Designing a minibinder for a Strongyloidea phospholipase A2 domain-containing protein

The site on this protein mixes greasy helical surface with charged and polar side chains. A binder has to cover the oily parts without stripping water from polar groups that then find no partner.

Target sequence: MFYNNKLLKFFLLAALSLIPKSSSRLICGIDVFTGTIMEMHIKFDCRKRLGAHRKCCTAHGVCYKLKMPWKECDKKYCECVHEIAEKVRGKCKNHAKNFCKIVKDNGRFVYHLLQKG

Starting binder, 75 residues: QTLAEKVQELAKKLGFSEEQQMKVKIMGQLIDNYMEPSDDDDDDDGGGTEEERQEMRNQQVAIVLAYIEIVVANQ

A model of the two together, with the target as the first chain:
């Protein structure tokens, strides 16, 4: 049950604004919400690899923004996270594999939708 | 029915755009896919207790709900 509280709503909006302030470095070419969920997994299970993941995500988002072929963007993203996966074990390794799968499964749709306009 | 499917259905009923529906679907997929058990020991890069992991998952769901509320408020 959610409290419809002005103070709670204000804190939620302020927190979202501060955390994703003018930065998309947490975003894997999608948005701050999906990027935040991904980073929570990385910080919890893969904290030493946070910087490497951010580089993979930033390169992927730039690839889409530059209108490069989406298949090549997704391929390079998956190569990037695969290199991380080769250096780690357990859930950290599984996260890298899952991120690649999610990007590949949704990349065509995301790319074309974001290119409209 | 997966979380991704549930939130996508809800978003569709609430009149979300295709982009907004895709975003909630992806958020759900990110949460759904990390429920798989690990094959290996999980002691390489940390990790917390099962209680801490459940709290993380609760916070992730709260992020999905916050997004939905923001979209509804701006319709």
């Amino acid at each position: 049950m959610f409290y419809n509280n002005k103070l709670l709503k204000f804190f939620l909006l302020a927190a979202l604004s501060l955390i994703p302030k003018s930065s998309s470095r947490l975003i894997c070419g999608i948005d701050v919400f999906t990027g935040t969920i991904m980073e929570m997994h990385i910080k919890f299970d893969c904290r030493k690899r946070l910087g490497a993941h951010r580089k993979c995500c930033t390169a992927h988002g730039v690839c889409y923004k530059l209108k490069m072929p989406w298949k090549e963007c997704d391929k390079k993203y998956c190569e990037c996270v695969h290199e991380i996966a080769e250096k780690v074990r357990g859930k950290c390794k599984n996260h890298a594999k899952n991120f690649c799968k999610i990007v590949k499964d949704n990349g065509r749709f995301v790319y074309h939708l974001l290119q409209k306009g | 029915q997966t979380l991704a499917e549930k939130v996508q259905e809800l978003a569709k009923k609430l009149g979300f755009s295709e982009e907004q529906q895709m975003k909630v679907k992806i958020m759900g997929q990110l949460i759904d896919n990390y429920m798989e058990p690990s094959d290996d020991d999980d002691d390489d890069d940390g990790g917390g207790t099962e209680e801490e992991r459940q709290e993380m998952r609760n916070q992730q769901v709260a992020i999905v709900l916050a997004y939905i509320e923001i979209v509804v408020a701006n319709q």

All structures and binding outcomes here are computed, not measured in a lab. Swaps are always in the binder, and each mutant is made from and compared with the best design so far.

1. Q: In the binder's loop, P37 has no steady contact and D41 grazes target R89 and G90. Is P37V + D41N predicted to improve binding, or is it a liability? A: Neither; it is neutral and is not kept. V37 reaches target K91, N94 and H95, but two hydrogen bonds elsewhere disappear, perhaps cancelling the gain.

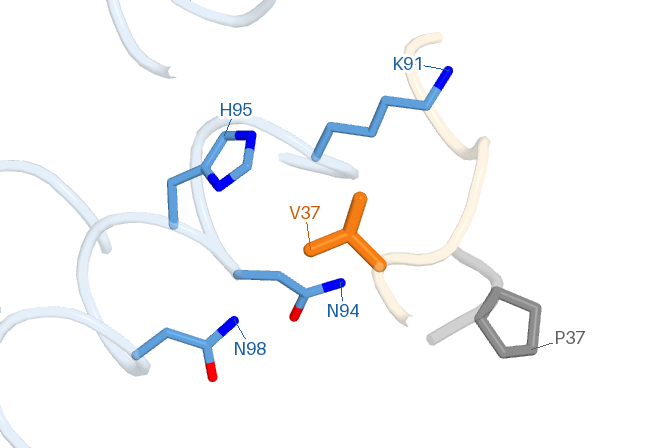
P37V near target K91, N94, H95 and N98, with the old binder laid onto the new pose (old side chain gray, new orange, target blue). Here and below, any dashes link polar atoms that lie close in one sampled model; the description keeps to bonds found in a majority of the models.

2. Q: In helix 2, L30 sits against target T34, I37, M38, F99 and I102; L65 in helix 3 has no steady contact. Does L30I + L65F strengthen predicted binding? A: No, binding gets weaker. I30 loses target F99, and F65 finds no partner. Branching near the backbone may shorten the reach of position 30, though either swap could be responsible.

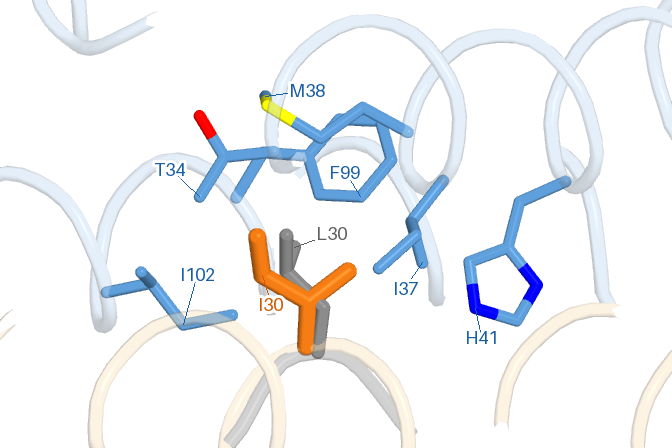
L30I among target T34, I37, M38, H41, F99 and I102.

3. Q: In helix 3, Q60 touches target I37 and M40 and hydrogen-bonds to H41 and the I37 backbone; A66 has no steady contact. What does Q60M + A66G do to the modelled interaction? A: It tightens it, and both swaps carry forward. M60 lies against the same residues without hydrogen bonds, and binder Y34 gains target F44. Methionine probably suits this greasy patch, although its effect is not separated from A66G.

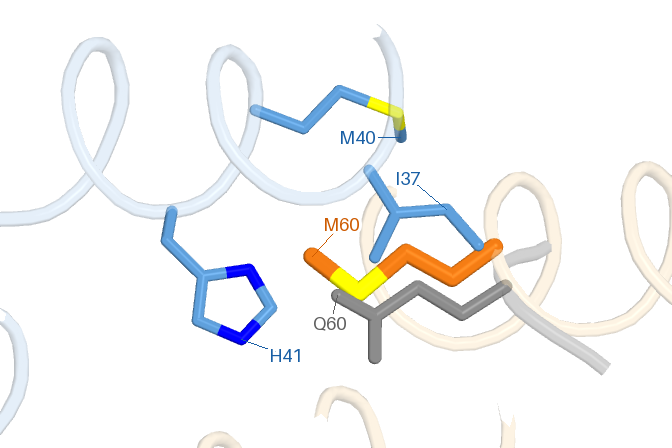
Q60M with target I37, M40 and H41.

4. Q: Y34 in helix 2 rests on target H41 and F44. Is Y34H a predicted improvement or a liability? A: A liability. H34 hydrogen-bonds to target H41 but loses F44, and binder D42 lets go of target K91. The smaller, more polar ring apparently cannot replace the lost packing.

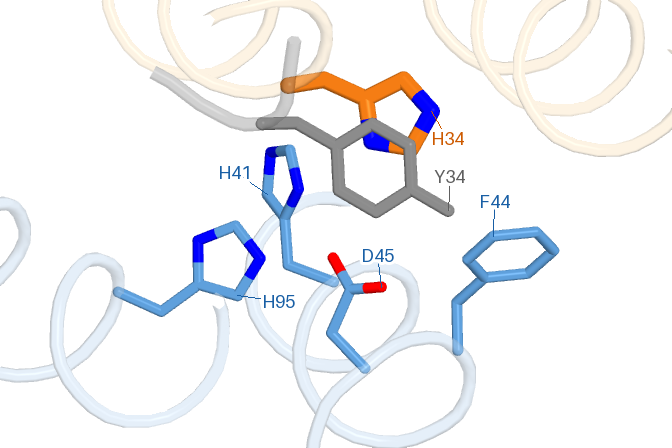
Y34H with target H41, F44, D45 and H95.

5. Q: Loop residue D41 only brushes target R89 and G90. Does D41F strengthen predicted binding? A: Yes, and it is kept. F41 brushes the same residues, so the contacts do not explain the gain.

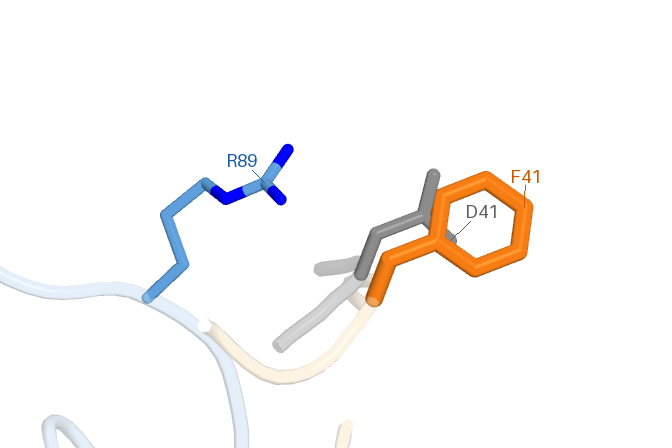
D41F beside target R89.

6. Q: Y34 touches target H41 and F44, while E69 in helix 3 grazes target L8. What does Y34Q + E69A do to the modelled interaction? A: It loosens it. Q34 keeps only target H41, and A69 remains peripheral. As with histidine, losing F44 is the likely cost.

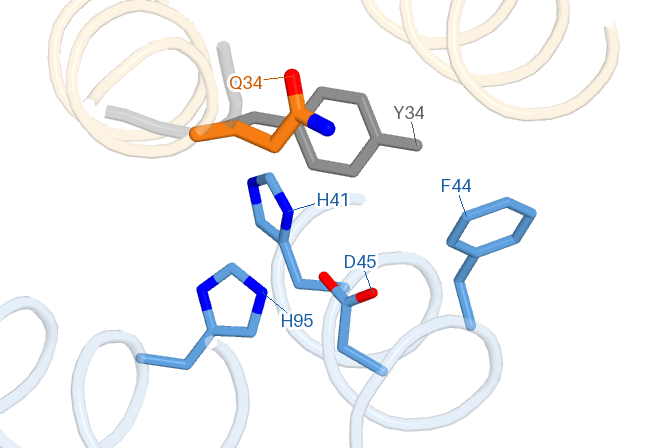
Y34Q with target H41, F44, D45 and H95.

7. Q: I31 in helix 2 contacts target I37. R53 in helix 3 lies against target F44 and K91 and forms a salt bridge with target D45. Does I31D + R53Q help or hurt predicted binding? A: It hurts badly, and no reliable bound structure emerges. Putting a charge beside a greasy residue and removing a salt bridge could each contribute.

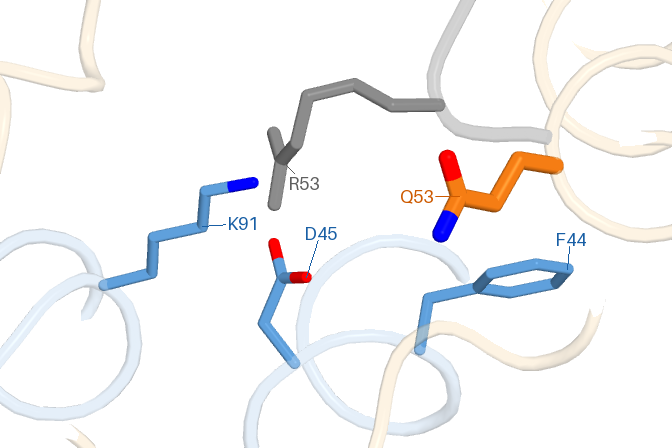
R53Q with target F44, D45 and K91.

8. Q: I31 leans on target I37. Does I31L strengthen predicted binding? A: No, binding gets far weaker. L31 has no steady contact, and binder Y34 loses target F44. Leucine matches isoleucine in size and greasiness, so shape seems to matter here.

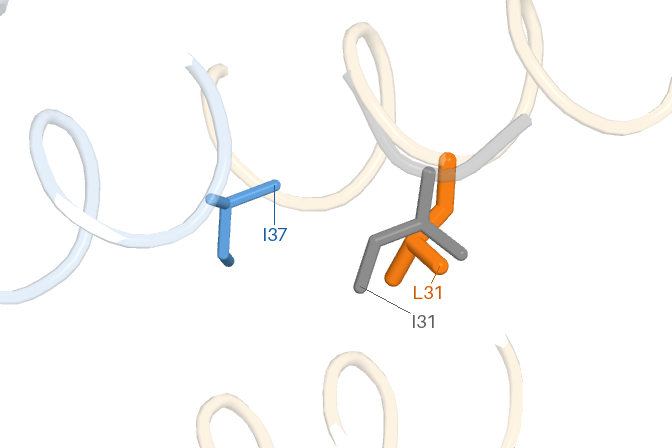
I31L beside target I37.

9. Q: In helix 2, M27 covers target F33, T34 and I37, and L30 meets target I37, M38, F99 and I102. What does M27F + L30V do to the modelled interaction? A: It loosens it severely, leaving the binder's placement uncertain. A rigid ring may crowd position 27, or valine may underfill position 30.

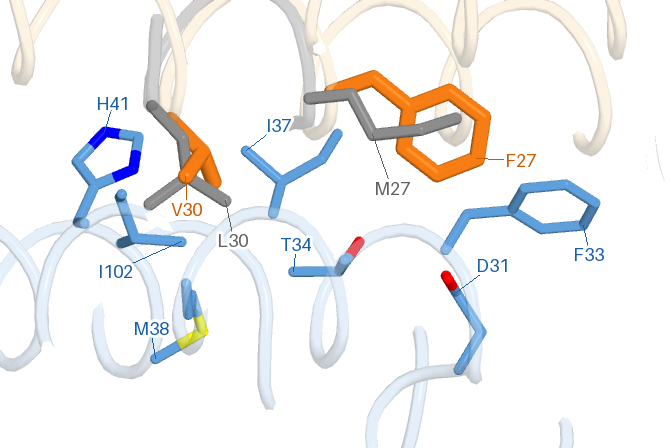
M27F and L30V with target D31, F33, T34, I37, M38, H41 and I102.

10. Q: M22 in helix 2 touches target F109 and V110; loop residue E36 grazes target N98. Is M22N + E36D a predicted improvement or a liability? A: A large liability. N22 keeps only target F109, and D36 gains a backbone hydrogen bond to target K91 while binder D42 loses its own. Short, polar asparagine may cover the greasy spot poorly, but the swaps are not separated.

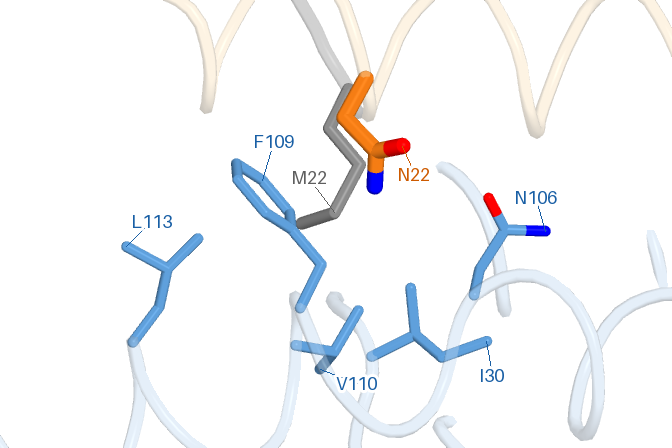
M22N with target I30, N106, F109, V110 and L113.

11. Q: L30 meets target I37, M38, F99 and I102, and the binder's loop residue D45 lies along target C46, R47 and K48. Does L30F + D45E strengthen predicted binding? A: No, it stays about the same, and the mutant is set aside. F30 trades target I37 for T34 while keeping F99. E45 forms a salt bridge with target R49, but binder K23 loses one with target D31, so the changes may balance.

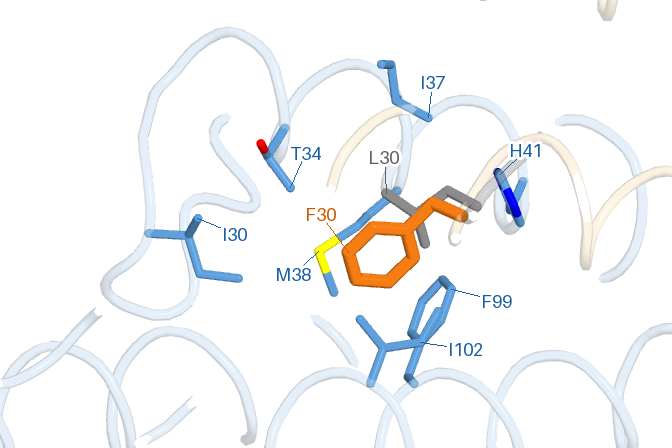
L30F among target I30, T34, I37, M38, H41, F99 and I102.

12. Q: In helix 2, E19 touches target L113, and Y34 touches target H41 and F44. What does E19G + Y34F do to the modelled interaction? A: It tightens it, and both swaps carry forward. F34 keeps both partners, so the hydroxyl appears unnecessary. G19 makes little contact, but removes a charge beside a greasy residue. Either could explain the gain.

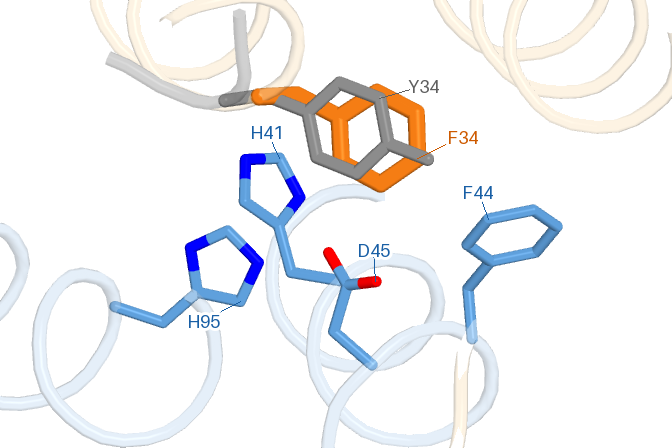
Y34F with target H41, F44, D45 and H95.

13. Q: K23 in helix 2 forms a salt bridge with target D31, and E36 grazes target K91. Does K23R + E36K help or hurt predicted binding? A: Neither, and it is not kept. R23 preserves the bridge and K36 stays marginal, which probably explains the tie.

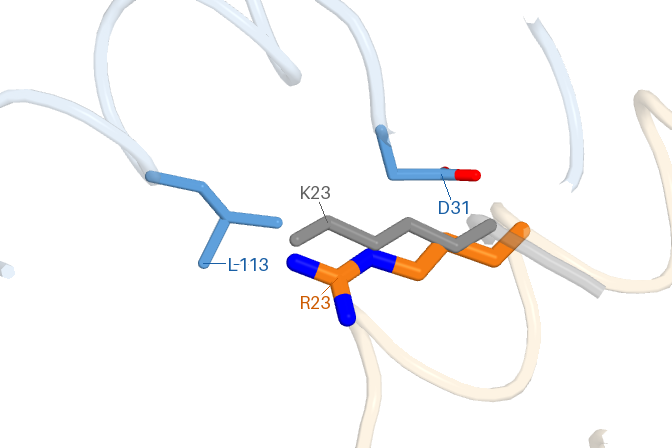
K23R with target D31 and L113.

14. Q: F34 rests on target H41 and F44, and loop residue S38 on target G90 and K91. Does F34Q + S38N strengthen predicted binding? A: No, binding gets far weaker. N38 keeps its partners, but Q34 loses target F44 and binder D42 loses its salt bridge to target K91. The missing ring is again the likelier cause.

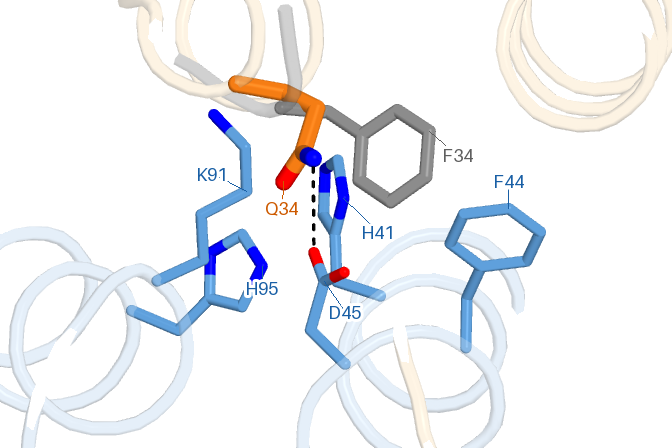
F34Q with target H41, F44, D45, K91 and H95.

15. Q: Binder D45 touches target K48, and E52 in helix 3 touches target F44. What does D45L + E52K do to the modelled interaction? A: Nothing notable; it holds, and the swaps are dropped. L45 makes only glancing contact, while K52 still meets target F44. Neither acidic charge seems essential.

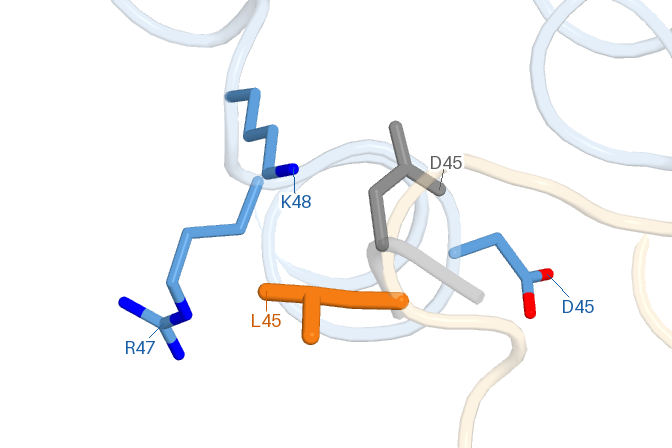
Binder swap D45L near target D45, R47 and K48.

16. Q: R53 touches target F44 and K91 and pairs with target D45; A62 in helix 3 brushes target A15. Is R53F + A62E a predicted improvement or a liability? A: A large liability. F53 keeps only target F44, E62 has no steady contact, and binder I31 loses target I37. Both mutants that replace R53 fare very poorly, suggesting its salt bridge matters, though each has a second swap.

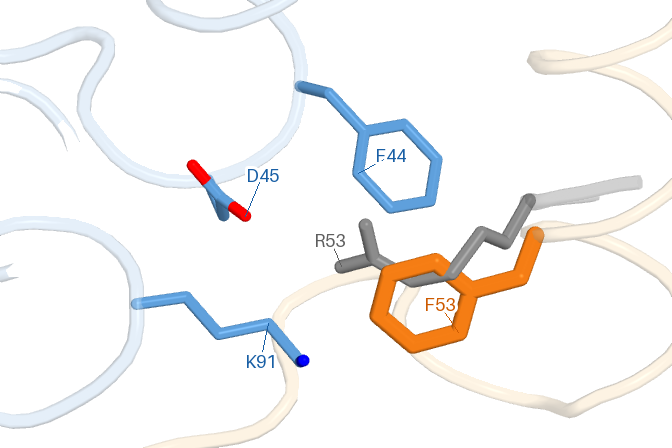
R53F with target F44, D45 and K91.

17. Q: K23 pairs with target D31, and I63 in helix 3 touches target L18, F33, T36, I37 and M40. Does K23L + I63V strengthen predicted binding? A: No, it stays about the same, and neither swap is kept. L23 touches target D31 without a salt bridge, and V63 retains only F33 and I37. The lost contacts appear dispensable.

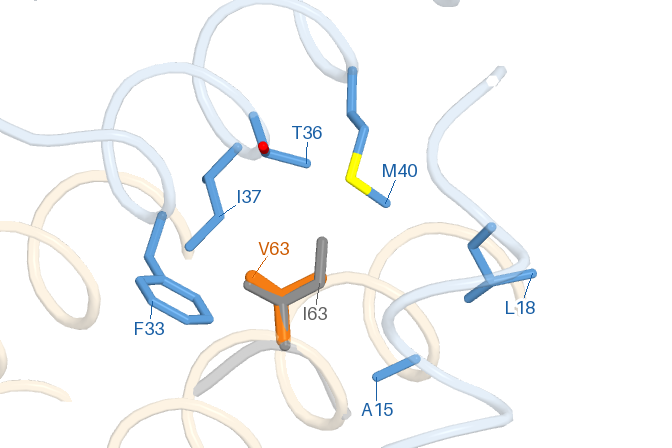
I63V with target A15, L18, F33, T36, I37 and M40.

18. Q: L30 meets target I37, M38, F99 and I102, and the loop's G47 shares a backbone hydrogen bond with target F44. What does L30F + G47D do to the modelled interaction? A: It loosens it. F30 again trades target I37 for T34, and D47 loses the hydrogen bond. Since L30F appears in an earlier neutral mutant, suspicion falls on G47D; the loop may need glycine's flexibility.

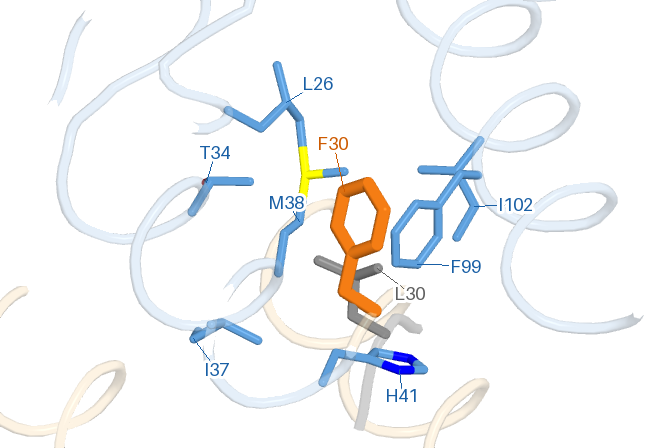
L30F among target L26, T34, I37, M38, H41, F99 and I102.

19. Q: M22 touches target N106 and F109, and F34 touches target H41 and F44. Does M22Y + F34Q help or hurt predicted binding? A: It hurts badly. Y22 keeps both partners, but Q34 has no steady contact and binder D42 releases target K91. Every mutant with glutamine at 34 loses ground, so that swap is the likelier cause.

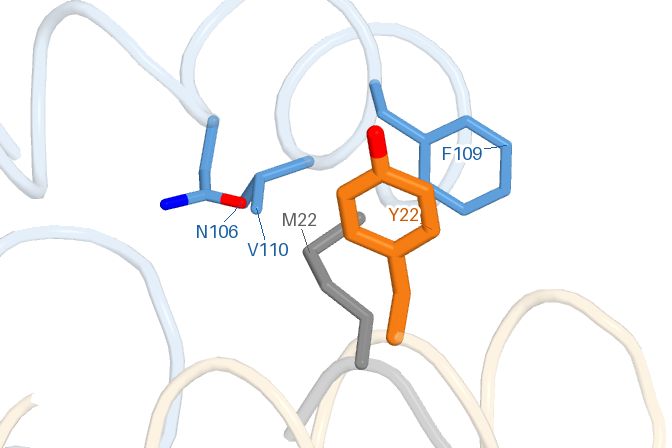
M22Y with target N106, F109 and V110.

The overall best is mutant 12, carrying E19G + Y34F + D41F + Q60M + A66G. It is predicted to bind far better than the start, with a confidently modelled interface.

Final binder: QTLAEKVQELAKKLGFSEGQQMKVKIMGQLIDNFMEPSDDFDDDDGGGTEEERQEMRNQMVAIVLGYIEIVVANQ

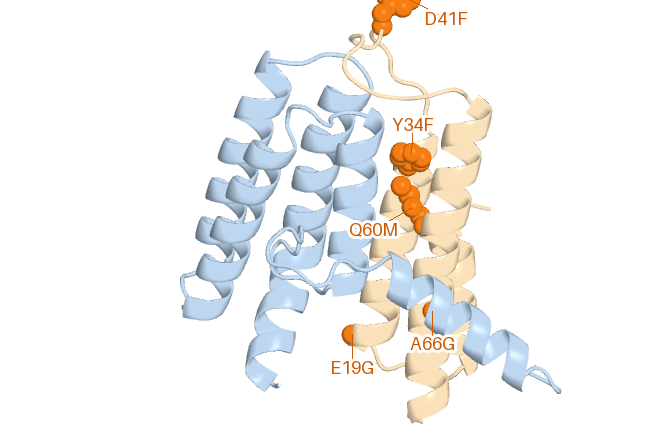
The final complex, with the target pale blue, the binder pale orange and side chains that differ from the start as orange spheres.

The predictions favor a greasy core from binder helices 2 and 3: M27, L30, I31, M60 and I63 around target I37, with Y67 and I70 on target F33. They favor isoleucine specifically at 31, a six-membered aromatic ring at 34 spanning target H41 and F44, and probably a hydrophobic side chain at 30 that reaches target F99.

Around that core, they favor keeping binder R53 paired with target D45, binder D42 with target K91, M22 on target F109, and glycine at 47, though none is tested alone. Phenylalanine beats aspartate at 41 for unclear reasons, while charge at binder positions 23, 36, 45 and 52 seems negotiable. The clearest things to avoid are leucine at 31 and histidine or glutamine at 34; swaps that shorten 30 or remove the arginine at 53 also look risky.